The target was DNA-directed RNA polymerase subunit G from Candidatus Helarchaeota archaeon.

Target sequence: MLELTGTIDKIEKSNISNVDLISMTTKDNQSKLTLELVKDINPFKEAAPIKIIFDTNPAKGDTQKLILNGYIYSIDKSDDLNKILISIGGLQLKIETPNEYDDFKTKKDLNIQFF

Starting nanobody, numbered sequentially rather than by an antibody scheme: QVQLQESGGGLVQAGGSLRLSCAASGNISNIYVTGWYRQAPGKERELVASILSDGSTRYADSVKGRFTISRDNAKNTVYLQMNSLKPEDTAVYYCAALRLDYDDDNPNVIVLGLYWGQGTQVTVSS

This is the structural model for those sequences.
Amino acid sequence: MLELTGTIDKIEKSNISNVDLISMTTKDNQSKLTLELVKDINPFKEAAPIKIIFDTNPAKGDTQKLILNGYIYSIDKSDDLNKILISIGGLQLKIETPNEYDDFKTKKDLNIQFF
Amino acid sequence: QVQLQESGGGLVQAGGSLRLSCAASGNISNIYVTGWYRQAPGKERELVASILSDGSTRYADSVKGRFTISRDNAKNTVYLQMNSLKPEDTAVYYCAALRLDYDDDNPNVIVLGLYWGQGTQVTVSS
Repeated sequence: MLELTGTIDKIEKSNISNVDLISMTTKDNQSKLTLELVKDINPFKEAAPIKIIFDTNPAKGDTQKLILNGYIYSIDKSDDLNKILISIGGLQLKIETPNEYDDFKTKKDLNIQFF
Repeated sequence: QVQLQESGGGLVQAGGSLRLSCAASGNISNIYVTGWYRQAPGKERELVASILSDGSTRYADSVKGRFTISRDNAKNTVYLQMNSLKPEDTAVYYCAALRLDYDDDNPNVIVLGLYWGQGTQVTVSS
């Protein structure tokens, strides 16, 4: 199980009609996440705190805002930064992080919960 | 649930054309995005094209100008027209749909489900 906490930095229009870009930064300020999400169902607000849990079952009584099923199709490792691209049905979640996560591999399906 | 059935794959000479079809059935009312992906042997699966419910489209750089994604709402079918095919387009092509699902235990939670077809082989000979 991987858990990330942080803040929603910005919600802005994307190049794709009816899709928002949701930018998030982790609490340690080391990692950035960018989520493409259909505007009509976007539950997030700028400056709100966010908790993201990867690859674990939802518990009863949880207060998730959003649950996604994604597919890791790219992990690009550079000297200081890893870029992880996750497809969500043709939309993207991008994670830019100096960290390596043992559970993240290409061709992996994963559940993603946003609190 | 959603069932996706791909068709239209096959063997074609370089420079040729194919049209792939992705027919959706089952609970199709809340499909927000349908996309085509491909995976060549030994390579990562990649997004090729996608179409949103409002008709907006996205293409990978490698296929822009050669591939066109479209939708027939009456048939609940998404097409990928592939023109000017190259040997490097050889792959299994998968259809995927992103659908708004609901959590039975907490109906206020937004769940986006990802559904895959079985794949169809496209082989482009030199």

All structures and effects on binding below were computed predictions, and none was tested by experiment.

## Mutant 1: D54T

The first replacement, D54T, altered a CDR2 aspartate that hydrogen-bonded to target S17 and lay against N18. By the model, the mutant was less likely to bind than the starting design, which remained the incumbent. No reliable pose emerged, but the branched, neutral threonine may have been a poorer partner for this polar target loop.

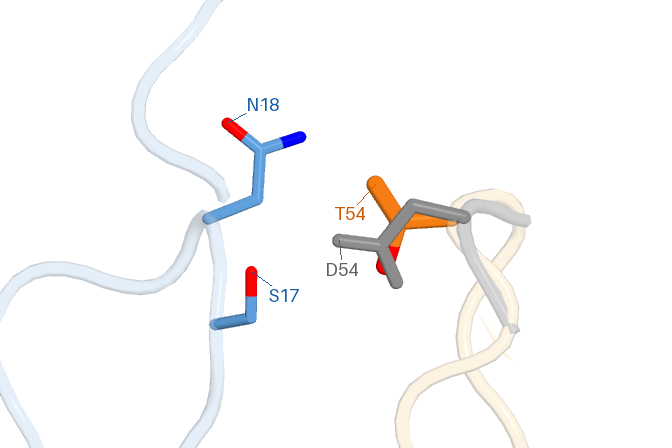
D54T overlaid on the earlier pose, with the old side chain in gray, the new one in orange and target S17 and N18 in blue. Here and below, any dashes link polar atoms that lie close in one sampled model; the text counts only contacts that most of the models share.

## Mutant 2: L112Q

In CDR3, L112 touched target I41, L66 and L68, while its backbone hydrogen-bonded to those of I67 and N69. The replacement L112Q made binding less likely in the model, and the mutant could not be placed with confidence. A polar amide was probably ill suited to such aliphatic surroundings.

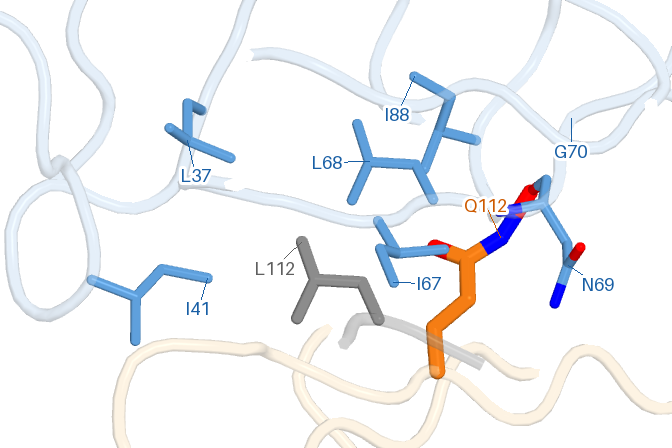
L112Q among target residues including I41, L68 and I88.

## Mutant 3: I110P

I110P changed a CDR3 isoleucine that contacted target I41, P43 and L66 and formed backbone hydrogen bonds with K65 and I67. The model judged this mutant far more likely to bind, and it became the incumbent.

P110 kept only the contact with target L66 and the bond to I67; proline has no amide hydrogen to donate, although its carbonyl can still accept one. Elsewhere, binder S50 gained a hydrogen bond to the backbone of target G90, and binder L114 reached target Y71, while a few nonpolar contacts disappeared. Because the ring restricts backbone rotation, it may have held CDR3 in a shape suited to pairing with the target strand.

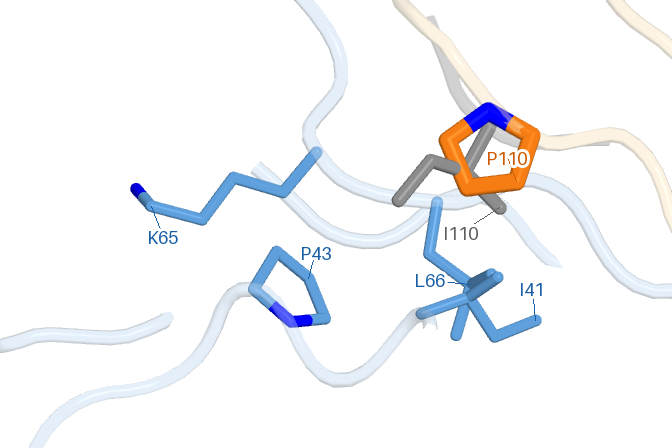
I110P with target I41, P43, K65 and L66.

## Mutant 4: V109Y

The neighboring binder residue, V109, rested against target Q64, L66 and I67 before the replacement V109Y. With tyrosine there, predicted binding was far less likely than for the incumbent. The model settled on no dependable arrangement, so crowding by the large ring was only a plausible explanation.

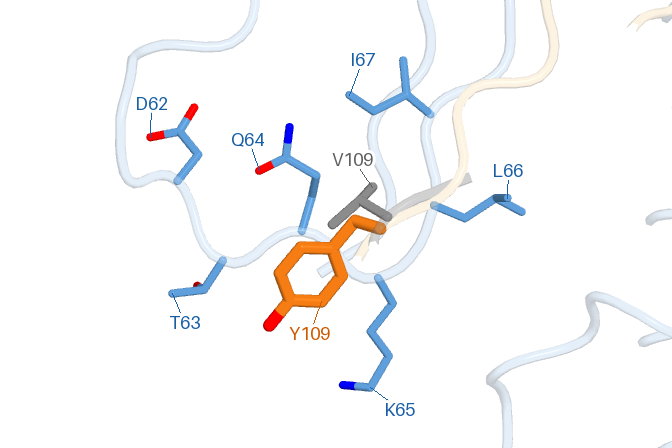
V109Y beside target residues D62 through I67.

## Mutant 5: R58F

R58F exchanged a CDR2 arginine that formed a salt bridge with target E36 and a hydrogen bond to the backbone of G90. The mutant was less likely to bind, according to the model. F58 lay against target I16, and binder L47 touched target G90, but these nonpolar contacts apparently did not repay the loss of arginine's polar interactions.

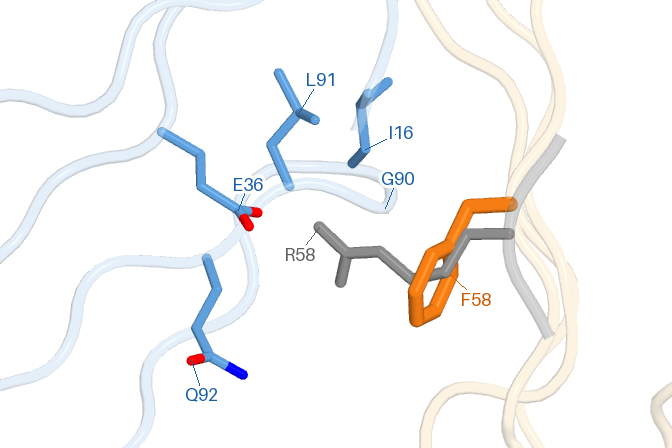
R58F near target I16, E36 and G90.

## Mutant 6: V109H

V109H put histidine in place of the valine that met target Q64, L66 and I67. The modeled likelihood of binding fell far below the incumbent's, and no trustworthy pose was found. Since histidine and tyrosine both fared badly, the site probably suited a compact aliphatic side chain better than a ring bearing polar atoms.

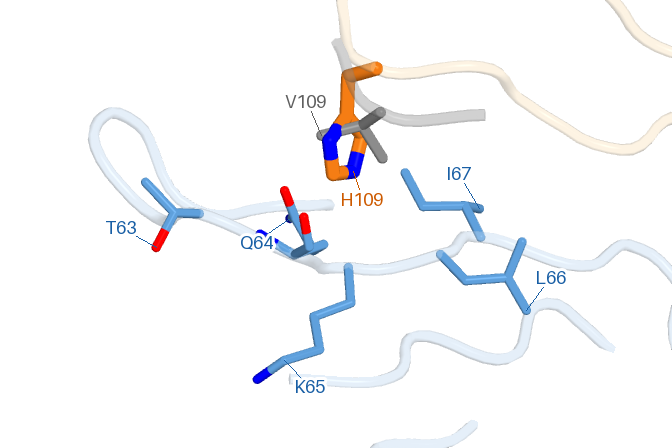
V109H overlaid on the earlier pose, with target Q64, L66 and I67.

## Mutant 7: L112S

In the incumbent, L112 contacted target I41 and L68 and paired with the backbone of I67 and N69. The replacement L112S left the nanobody far less likely to bind, by the model, and its placement was uncertain. Serine and glutamine differ in size but are both polar, which suggested that leucine's hydrophobic bulk mattered here.

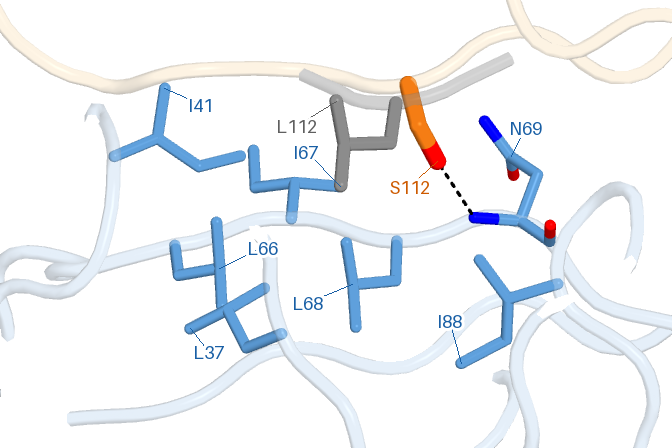
L112S with target residues including I41, I67, L68 and N69.

## Mutant 8: V33E

V33E introduced a charge into CDR1, where valine had lain against target G89 and G90. Binding became more likely in the model, and this mutant, which retained I110P, took over as the incumbent.

E33 hydrogen-bonded to the backbone of target G90. Glycine leaves its backbone accessible, which may have favored a polar partner. Meanwhile, binder N106 gained hydrogen bonds to the backbone of target A59 and G61, binder E44 traded a hydrogen bond with target S74 for contact with K107, and binder Y37 lost its hold on target S87. The benefit may therefore have come partly from these wider adjustments.

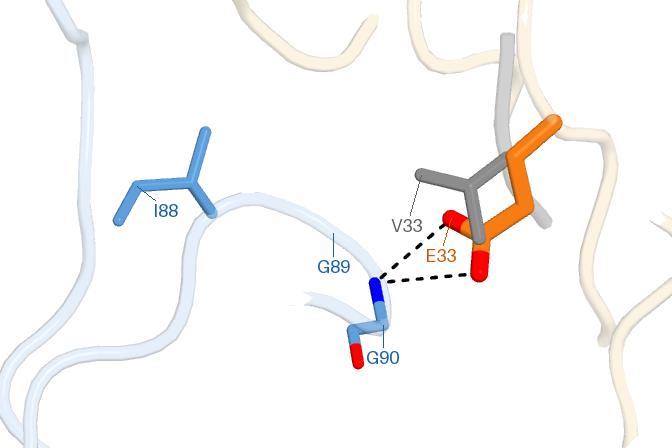
V33E beside target I88, G89 and G90.

## Mutant 9: L52F

L52F enlarged a CDR2 leucine that only grazed target I16 and V19. The model rated the mutant more likely to bind, so L52F joined V33E and I110P in the incumbent. F52 settled against target I16, G90 and L91, and binder D54 gained a hydrogen bond to the backbone of target S17. The broader ring probably filled a hydrophobic space that leucine had left partly empty.

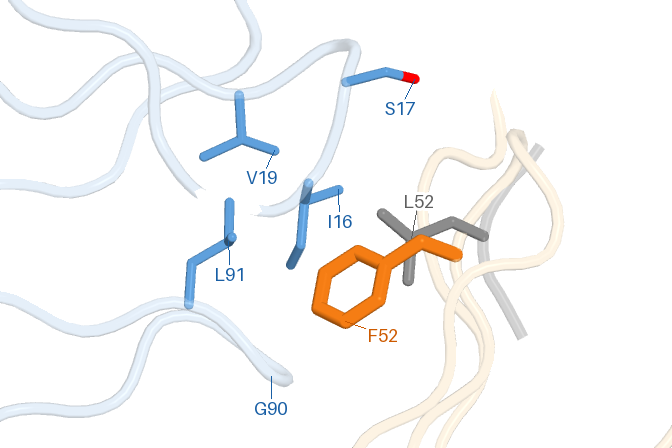
L52F with target I16, S17, V19, G90 and L91.

## Mutant 10: R58N

R58N shortened and neutralized the arginine, which at this stage touched target I16 as well as bonding to E36 and the G90 backbone. This mutant was predicted to be less likely to bind than the incumbent. N58 made no persistent contact with the target, and binder S53 lost a hydrogen bond to target N18. Together with R58F, the result pointed to a need for arginine's reach and positive charge.

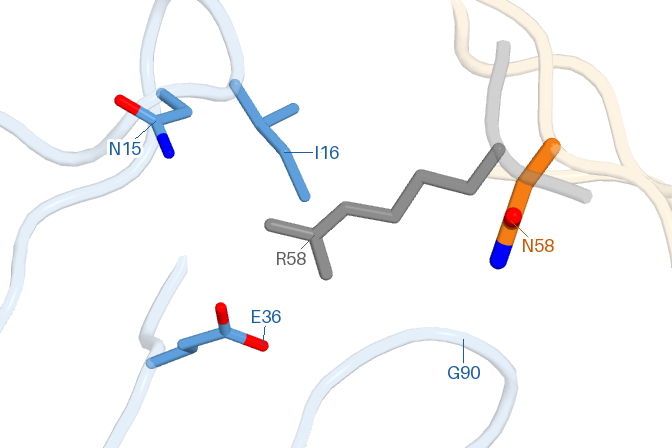
R58N near target N15, I16, E36 and G90.

## Mutant 11: Y32N

In CDR1, Y32N replaced a tyrosine that leaned on target V38. The replacement lowered the modeled likelihood of binding. N32 still touched V38, while binder P110 gained contact with target I41 and binder L112 lost contact with target I88. These small shifts did not clearly explain the outcome.

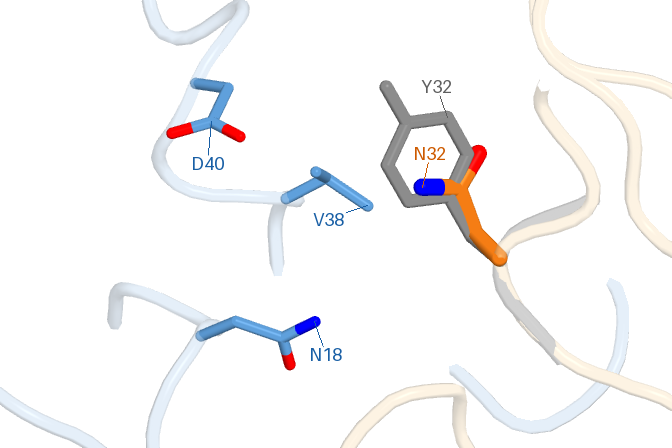
Y32N with target N18, V38 and D40.

## Mutant 12: P110K

P110K substituted lysine for the proline that touched target L66 and shared a backbone hydrogen bond with I67. By the model, binding was far less likely, and no pose was well supported. Lysine may have both loosened the loop and brought a charge against a nonpolar surface.

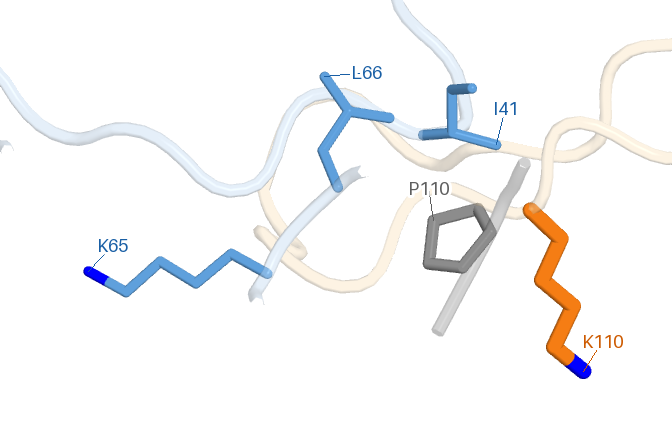
P110K overlaid on the earlier pose, with target I41, K65 and L66.

## Mutant 13: P110Y

P110Y placed an aromatic side chain where the same proline met target L66 and I67. The model found this mutant far less likely to bind than the incumbent. The nanobody adopted a different pose, in which Y110 touched target I67 without the backbone hydrogen bond. Greater bulk, added to the loss of proline's constraint, may have disrupted the strand pairing.

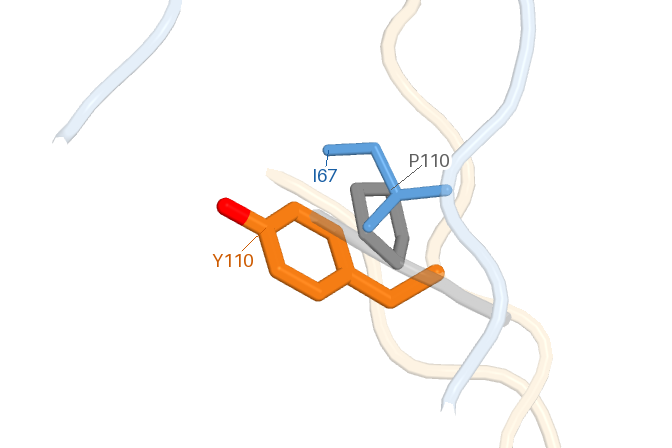
P110Y beside target I67, with the earlier binder overlaid on the mutant's pose.

## Mutant 14: S50K

S50K lengthened a CDR2 serine that made only glancing contact with target G90. The resulting nanobody was far less likely to bind in the model. K50 pressed against G90, but binder E33 and F52 both lost their close fit with that glycine, and F52 also lost target L91. Lysine seemed to have made its own contact by displacing more useful neighbors.

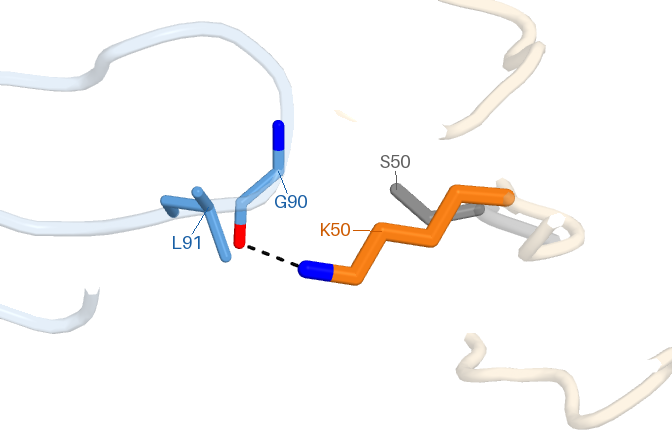
S50K next to target G90 and L91.

## Mutant 15: P110L

P110L exchanged the proline contacting target L66 and I67 for an isomer of the original isoleucine. Compared with the incumbent, the mutant was less likely to bind, by the model. L110 touched target I41 and formed backbone hydrogen bonds with K65 and I67, but binder D103, V109 and L112 lost contacts with target I67, L66 and I88, respectively. Leucine and isoleucine both bonded to K65 yet trailed proline, suggesting that loop shape outweighed that bond.

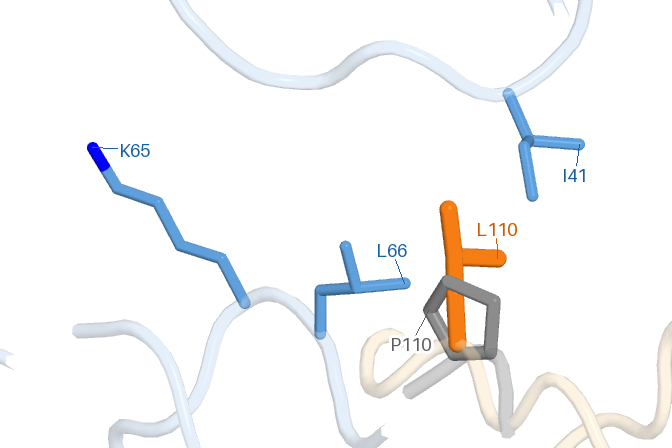
P110L with target I41, K65 and L66.

## What the predictions favored

The best design was mutant 9, which carried V33E, L52F and I110P. It had a confidently modeled interface and was predicted to be far more likely to bind than the starting nanobody.

Final sequence: QVQLQESGGGLVQAGGSLRLSCAASGNISNIYETGWYRQAPGKERELVASIFSDGSTRYADSVKGRFTISRDNAKNTVYLQMNSLKPEDTAVYYCAALRLDYDDDNPNVPVLGLYWGQGTQVTVSS

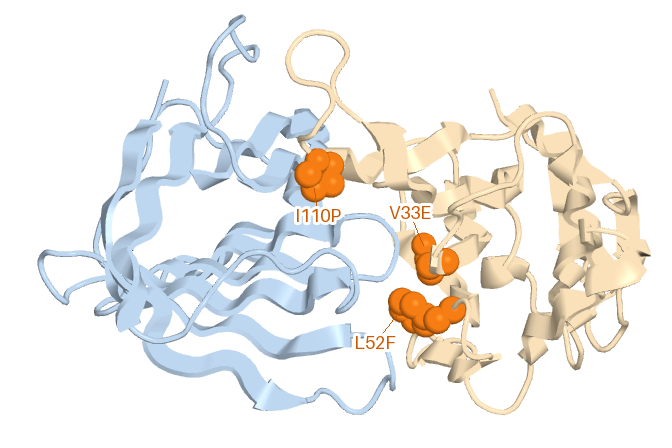
The whole final complex, with the target in pale blue, the binder in pale orange and the side chains changed by V33E, L52F and I110P as orange spheres.

Along target residues L66 to N69, the predictions favored a CDR3 that paired backbone to backbone and presented nonpolar side chains of modest size: compact valine at binder position 109, proline at 110 and leucine at 112. Around target I16, E36 and G90, they favored a hydrogen-bonding glutamate at binder position 33, an aromatic ring at 52 and a salt-bridging arginine at 58. Binder D54 against target S17 and binder Y32 against target V38 were each preferred to the single alternative tried.

The changes to avoid, by the model, were bulky rings at binder position 109, loss of proline at 110, polar side chains at 112, neutral ones at 58, and a long, charged residue at 50, where a small serine appeared to leave room for its neighbors.